# Tuning a minibinder against a Methylocella silvestris hydrolase

On the alpha/beta hydrolase from Methylocella silvestris, the surface our binder covers runs across helices that mix hydrophobic and charged side chains, then onto neighboring strands and loops. The binder is a 63-residue protein with three helices.

Target sequence: MPNPKMLILRGNSAKKPTYPNEKGDNVAYPDGALHEKAAKDYATCRGYDGDVLDVSGDPLKDGDRDKNPQTVQAVLKLRGDSSYAGIYGFSGGGYDVLHILKQLKPDELKRIKLVVVLGAPPVKNGYPSKSDFESARFVSRTNPETDGIKWELVYMTNPPADASVLPKRGVDPHMFGPEWLLAQELKCRQASP

Starting binder sequence: MEEFDVEEFIKTLKMAVKMYEKEGSKEAKKIVKFLKFVIKFWEKYGADATSKNYYEHMKGLYK

Predicted starting complex, target first:
Amino acid sequence: MPNPKMLILRGNSAKKPTYPNEKGDNVAYPDGALHEKAAKDYATCRGYDGDVLDVSGDPLKDGDRDKNPQTVQAVLKLRGDSSYAGIYGFSGGGYDVLHILKQLKPDELKRIKLVVVLGAPPVKNGYPSKSDFESARFVSRTNPETDGIKWELVYMTNPPADASVLPKRGVDPHMFGPEWLLAQELKCRQASP
Amino acid sequence: MEEFDVEEFIKTLKMAVKMYEKEGSKEAKKIVKFLKFVIKFWEKYGADATSKNYYEHMKGLYK
């Protein structure tokens, strides 16, 4: 039997503090290719074939995540291919995961066994809480417990949420946390050698 | 609330360096360079880390 697939959603590349890359271009940190490798390595460790959705993770200007190109294309891809049993979202992509799950029908939600949300900034950026993802299992007239809608939720914030919502203005979880996010994605691989 | 343990974090990063050094791929080498660079930051600042000193440190990643 082939491995189940994990759909991997990109984070938002716009309006972040940037650093020069090897070519001297300012890029959002961490480098997207490095993050995508870590996400695929994590998927492989969990027994999935990782598939990065080839659509920008940038949100629409008006902020309607139901209409984000990544959200729309992810829903279409999950509906068109029943081998997807995992979904992974980083940063803004994690928010898109919530909107994707809320659009799936009960028989589509039954296929999802693993939901991974990494690097949610603290409350200030409007990132969904762990309970928001738990609530996404309730799709019109469903009882997730009896309808077989069960998934493992790997919900990993950047360094502790209170450190990132502190009144101090010096700590940005995305800046402070890129290596933390990378280390969290590698934890499974470190446990498997 | 879980407190941030910088010493355990550095230990985890160093273990990840070793793992990616063993892999040796082109992308793994980029990860190793990144991790070694930020380990120096965390060893220097520890619990005193701020976004300002992190940004200043990271400007040197590709110099």
């Amino acid at each position: 039997m082939p491995n189940p697939k994990m759909l991997i959603l990109r984070g938002n590349s716009a309006k972040k503090p940037t650093y020069p890359n090897e070519k001297g271009d300012n890029v959002a940190y961490p480098d997207g290719a490095l993050h995508e490798k870590a996400a695929k390595d994590y998927a492989t460790c969990r027994g999935y074939d990782g598939d990065v959705l080839d659509v920008s993770g940038d949100p629409l200007k008006d902020g309607d995540r139901d209409k984000n190109p990544q959200t729309v294309q992810a829903v279409l891809k999950l509906r068109g291919d029943s081998s997807y049993a995992g979904i992974y979202g980083f940063s803004g992509g994690g928010y898109d995961v919530l909107h994707i799950l809320k659009q799936l029908k009960p028989d589509e939600l039954k296929r999802i066994k693993l939901v991974v949300v990494l690097g949610a900034p603290p409350v200030k950026n409007g990132y969904p809480s762990k309970s928001d993802f738990e609530s996404a299992r309730f799709v019109s007239r469903t009882n997730p417990e009896t309808d077989g809608i069960k998934w493992e939720l790997v919900y990993m914030t950047n360094p502790p949420a209170d450190a990132s919502v502190l009144p101090k203005r010096g700590v940005d979880p995305h800046m402070f946390g890129p290596e933390w996010l990378l280390a969290q994605e590698l934890k499974c691989r470190q446990a498997s050698p | 609330m879980e407190e941030f343990d910088v010493e355990e974090f550095i230990k985890t990063l160093k273990m990840a360096v070793k793992m990616y050094e063993k892999e040796g791929s082109k992308e793994a080498k980029k990860i190793v360079k990144f991790l070694k660079f930020v380990i120096k930051f965390w060893e220097k600042y520890g619990a005193d880390a701020t976004s300002k000193n992190y940004y200043e440190h990271m400007k040197g990643l590709y110099k």

All structures and binding outcomes here are computational estimates, and none has been measured. Mutations are always in the binder, and each mutant is built on and compared with the baseline, the best design so far.

## F9R and F34Y

Binder F9 rests against target E179 and W180, and binder F34 against target P178, E179 and L182. What happens when both become more polar?

Prediction: Binding is essentially unchanged, and the baseline stays. R9 forms a salt bridge with target E179, while Y34 meets target P30 and P178. The new contacts may simply offset those lost.

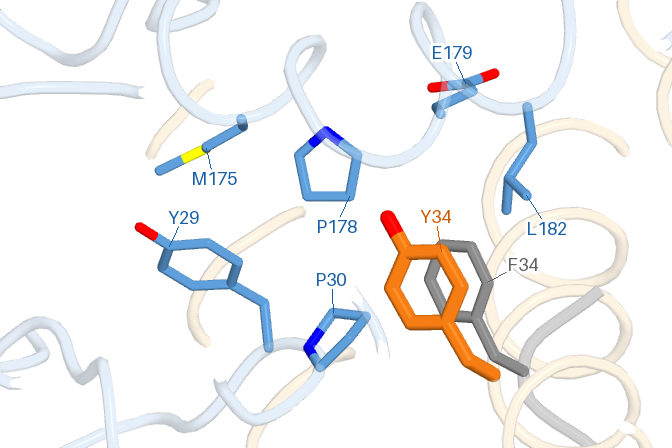
F34Y, with the old side chain gray, the new one orange, and target Y29, P30, M175, P178, E179 and L182 blue. Dashes in these pictures mark polar contacts in a single prediction; a bond that most other predictions lack is treated as absent in the text.

## E2D and M15S

Binder E2, in the opening loop, has no steady partner, and M15 in helix 1 only grazes target Q190. Does shortening them matter?

Prediction: Predicted affinity holds level, and neither mutation is kept. D2 remains free and S15 brushes target L186, so there was probably little to lose.

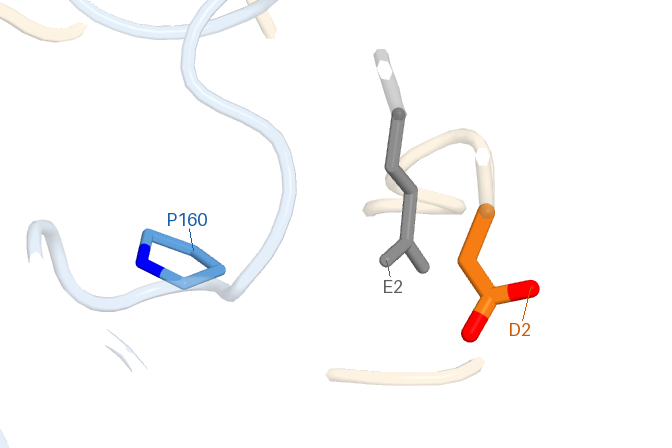
E2D beside target P160.

## A28V and Y62F

Binder A28 in helix 2 lightly touches target K37, while Y62 in the binder's tail lies against target P20, N21 and E22. How do more hydrophobic replacements fare?

Prediction: The pair is predicted to weaken binding and is dropped. The mutant cannot be placed reliably on the target, so contacts offer no explanation.

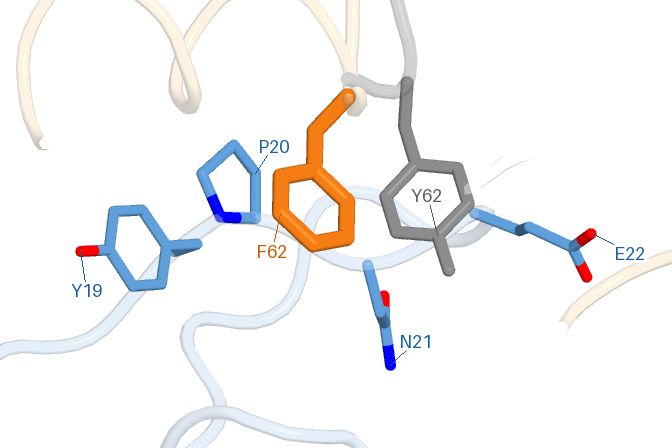
Y62F laid onto the earlier design's pose, with target Y19, P20, N21 and E22.

## T50N and Y62D

Binder loop residue T50 skims target G170. What if it becomes asparagine while Y62, lying along target P20 to E22, becomes aspartate?

Prediction: Predicted binding is about the same, leaving the baseline in place. The binder shifts, D62 only grazes target K16, and binder Y55 gains target V27. The ring at position 62 seems dispensable in this pose.

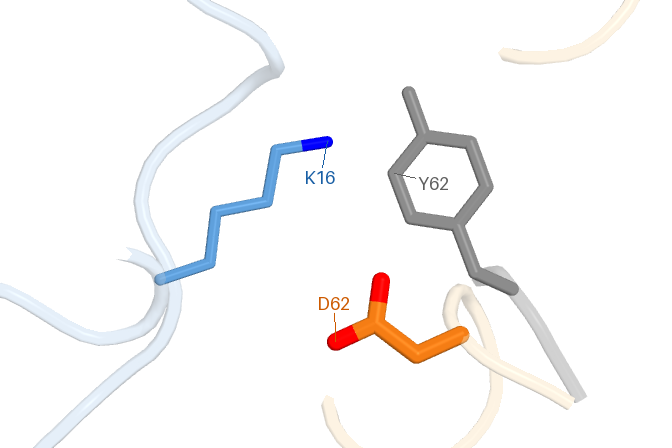
Y62D near target K16, with the old binder laid onto the new pose.

## F4S and Y20L

Binder loop residue F4 contacts target P159, P160 and F176. In helix 1, Y20 leans on target K37 and hydrogen-bonds to target D41. What follows from replacing both rings?

Prediction: Predicted affinity decreases sharply, no dependable pose emerges, and the mutant is discarded. Leucine cannot hydrogen-bond to D41, which may matter, though F4S could also contribute.

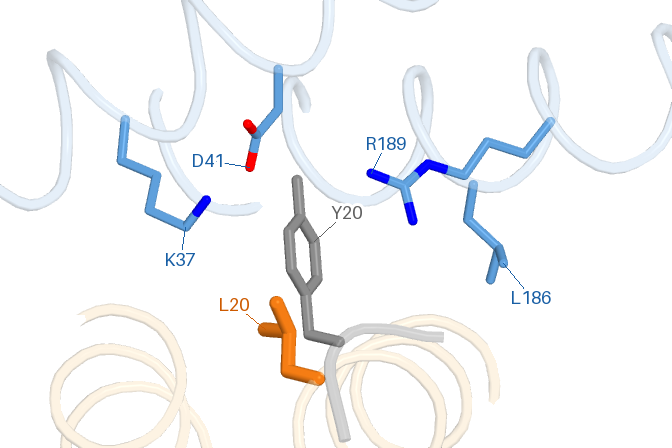
Y20L with target K37, D41, L186 and R189.

## E3Q and K30Y

Binder E3 makes no lasting contact, and K30 in helix 2 just reaches target E22 and L34. What does removing their charges do?

Prediction: No appreciable change in binding is predicted, so the baseline stands. Y30 settles against target Y29 in a shifted pose, apparently without net benefit.

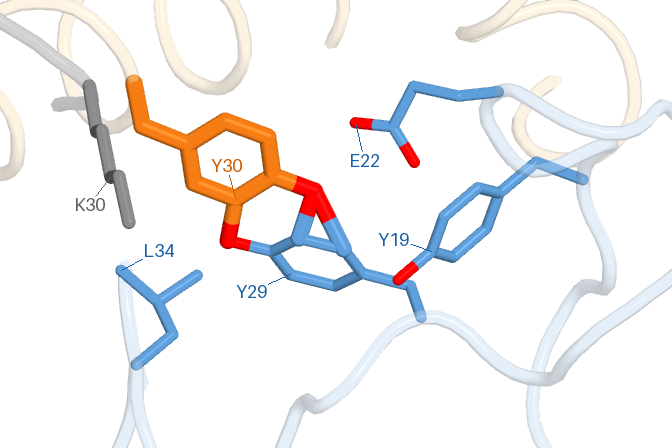
K30Y with target Y19, E22, Y29 and L34.

## E23F and W42Y

Binder E23 forms a salt bridge with target K37, close to the like-charged target D41. In helix 2, W42 touches target F176 and hydrogen-bonds to target E179. How do phenylalanine and tyrosine compare?

Prediction: They are predicted to destabilize the complex severely and are not kept. No trustworthy pose remains. Losing the salt bridge, tryptophan's broad ring, or both could be responsible.

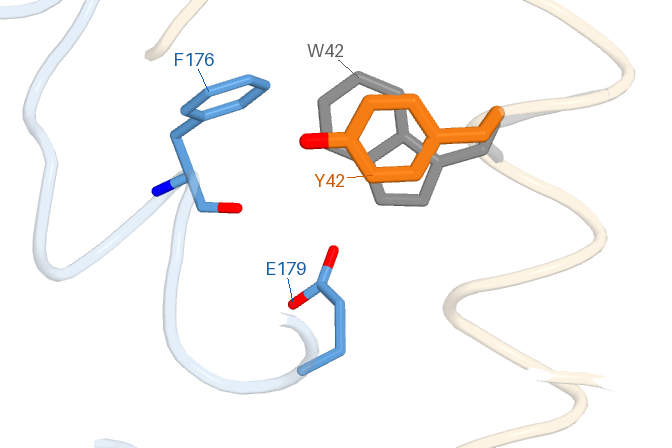
W42Y laid onto the earlier design's pose, with target F176 and E179.

## F4M and S51V

Binder F4 sits against target P159, P160 and F176, and S51 in helix 3 hydrogen-bonds to the backbone of target D172. What do methionine and valine change?

Prediction: Predicted affinity is similar, and the baseline remains. The pose shifts, M4 disengages, V51 makes only glancing contacts, and binder W42 loses its hydrogen bond to target E179. Those lost interactions appear not to be essential.

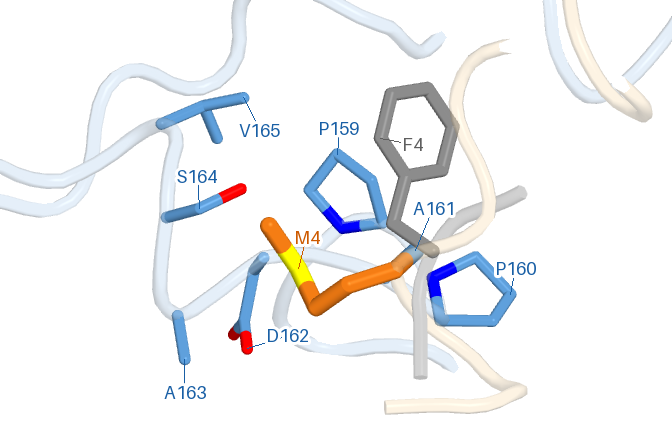
F4M beside the target stretch from P159 to V165.

## Y20K and S51N

Binder Y20 contacts target K37 and D41, while binder S51 bonds to the target backbone at D172. What happens with lysine and asparagine in their places?

Prediction: Predicted binding is far stronger, and this mutant becomes the baseline. K20 forms salt bridges with target D41 and E185, and binder M19 also gains E185. N51 merely brushes target V171. Pairing with both acids plausibly outweighs repulsion from nearby target K37, although neither mutation is tested alone.

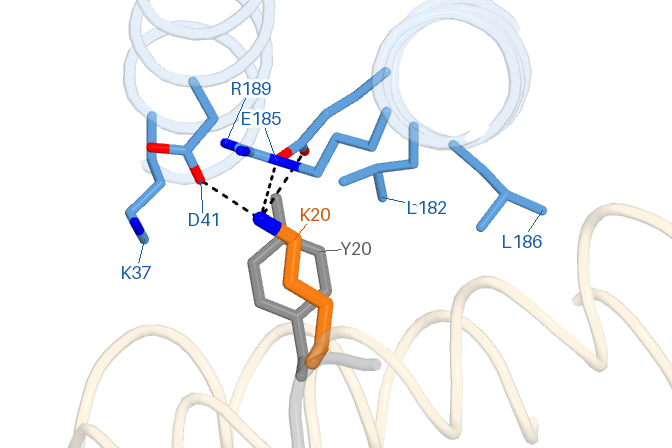
Y20K with target K37, D41, L182, E185, L186 and R189.

## E2I and I31V

Binder E2 has no steady contact in this comparison, while I31 in helix 2 nestles among target L34, K37 and L182. Does it matter if one turns hydrophobic and the other loses a carbon?

Prediction: Predicted affinity decreases, so both mutations are dropped. V31 retains only target L182, and the salt bridge from binder E23 to target K37 disappears. Valine is probably too short for this patch, though E2I may share the cost.

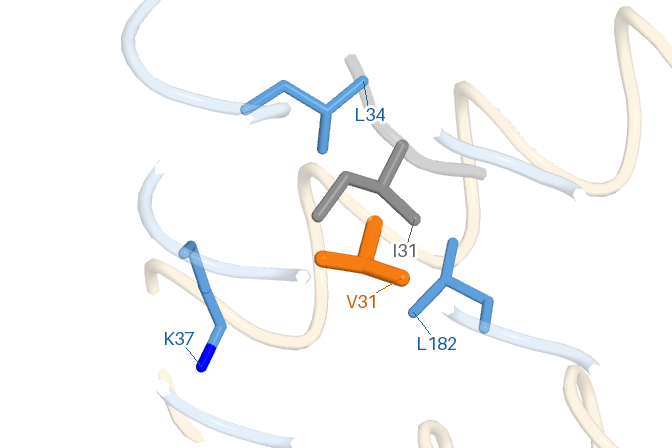
I31V with target L34, K37 and L182.

## Y55H and K63R

In helix 3, binder Y55 rests on target Y19, and the binder's terminal K63 grazes target E22. What do a smaller ring and a different positive side chain bring?

Prediction: The pair is predicted to strengthen binding and joins the baseline. H55 hydrogen-bonds to target Y19 and contacts target M175, while R63 lies more fully against E22. Binder T12 also gains target K187, and binder Y62 bonds to the backbone of target A28. The benefit may be spread across these contacts.

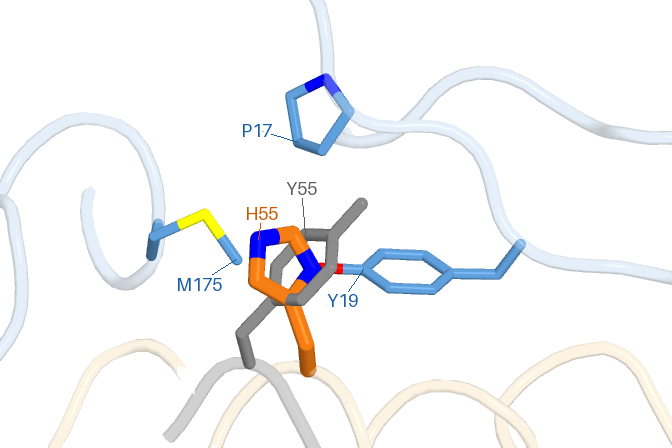
Y55H with target P17, Y19 and M175.

## F34H and Y54N

Binder F34 now touches target Y29, L34, P178, E179 and L182. Binder Y54 covers target V171, M175 and F176, and hydrogen-bonds to target Y29, E179 and the M175 backbone. How do smaller polar residues perform here?

Prediction: Predicted binding is much weaker, with no reliable placement, and the mutant is set aside. Histidine and asparagine likely cover this largely hydrophobic surface poorly, whereas the tyrosine tolerated earlier at position 34 keeps a large ring.

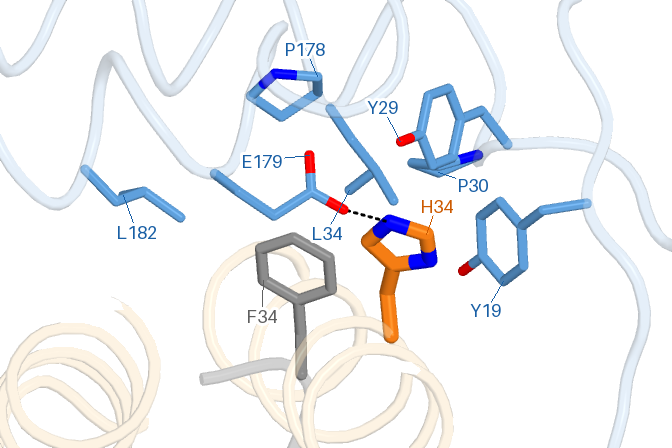
F34H with target Y19, Y29, P30, L34, P178, E179 and L182.

## E2A and R63H

In the current baseline, binder E2 forms a salt bridge with target K130, and binder R63 contacts target E22. What comes of changing both ends of the chain?

Prediction: The changes are predicted to destabilize the complex and are not retained. Neither new residue holds a steady contact, binder H55 loses target M175, and binder Y62 loses its backbone hydrogen bond. The charged ends may help secure the interface's edges.

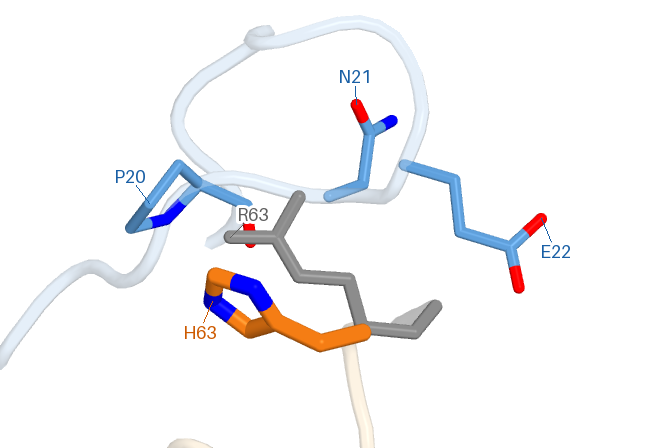
R63H with target P20, N21 and E22.

## M15Y and R63T

Binder M15 now lies against target L186, and binder R63 against target E22. What if the first grows and the second shrinks?

Prediction: Predicted affinity decreases greatly, and the baseline is unchanged. Without a credible pose the cause is uncertain: tyrosine might crowd a site that earlier accepted serine, and threonine may fail to reach E22.

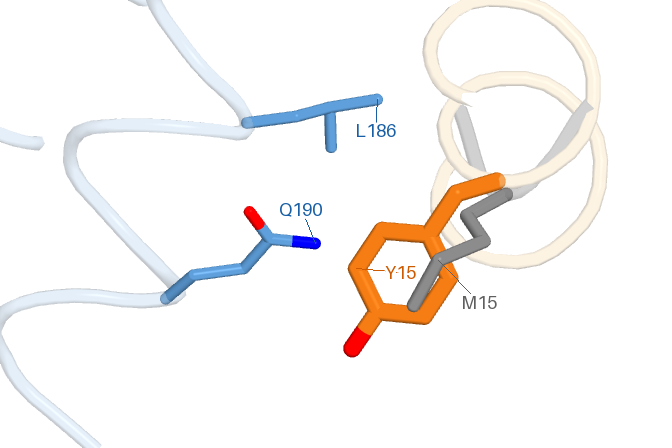
M15Y with target L186 and Q190.

## F9D and K20F

Binder F9 contacts target F176, E179, W180 and A183, while binder K20 bridges target D41 and E185. What results from trading a ring for a charge, and a charge for a ring?

Prediction: The pair is predicted to weaken binding drastically, gives no convincing pose, and is dropped. D9 may repel E179, which the tolerated R9 could pair with, and F20 cannot form lysine's salt bridges.

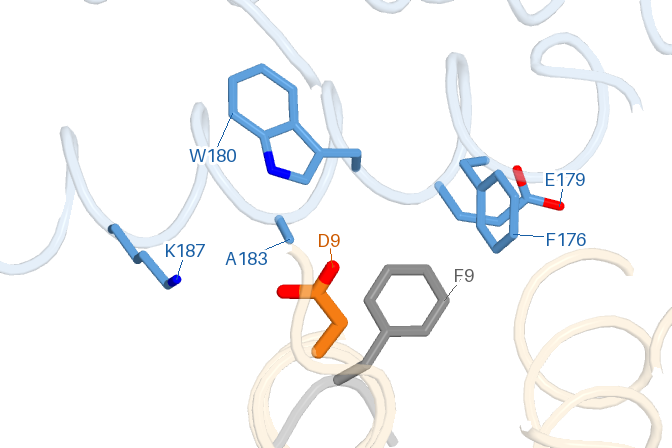
F9D with target F176, E179, W180, A183 and K187.

## What this target wants from a binder

The best design carries Y20K, S51N, Y55H and K63R, and its predicted binding is far stronger than the starting binder's.

Final binder sequence: MEEFDVEEFIKTLKMAVKMKEKEGSKEAKKIVKFLKFVIKFWEKYGADATNKNYHEHMKGLYR

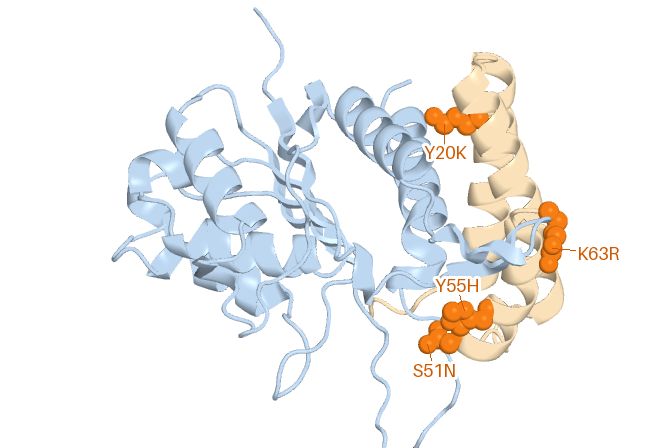
The final complex, with the target pale blue, the binder pale orange, and side chains that differ from the start as orange spheres.

Because mutations come in pairs, preferences at single positions are inferences. The predictions favor large aromatic residues at binder positions 34, 42 and 54, around the target's M175 to L182 stretch, with isoleucine at 31. Binder position 9 accepts phenylalanine or arginine beside target E179.

Around that center, they favor complementary polar groups: binder K20 between target D41 and E185, binder E23 facing target K37, and binder H55 bonding to target Y19. At the chain ends, binder E2 and R63 meet target K130 and E22, respectively.

The predictions argue against an acid at binder position 9, hydrophobic residues at 20 or 23, a bulky ring at 15, shorter side chains at 31 or 63, and shrinking the central aromatics.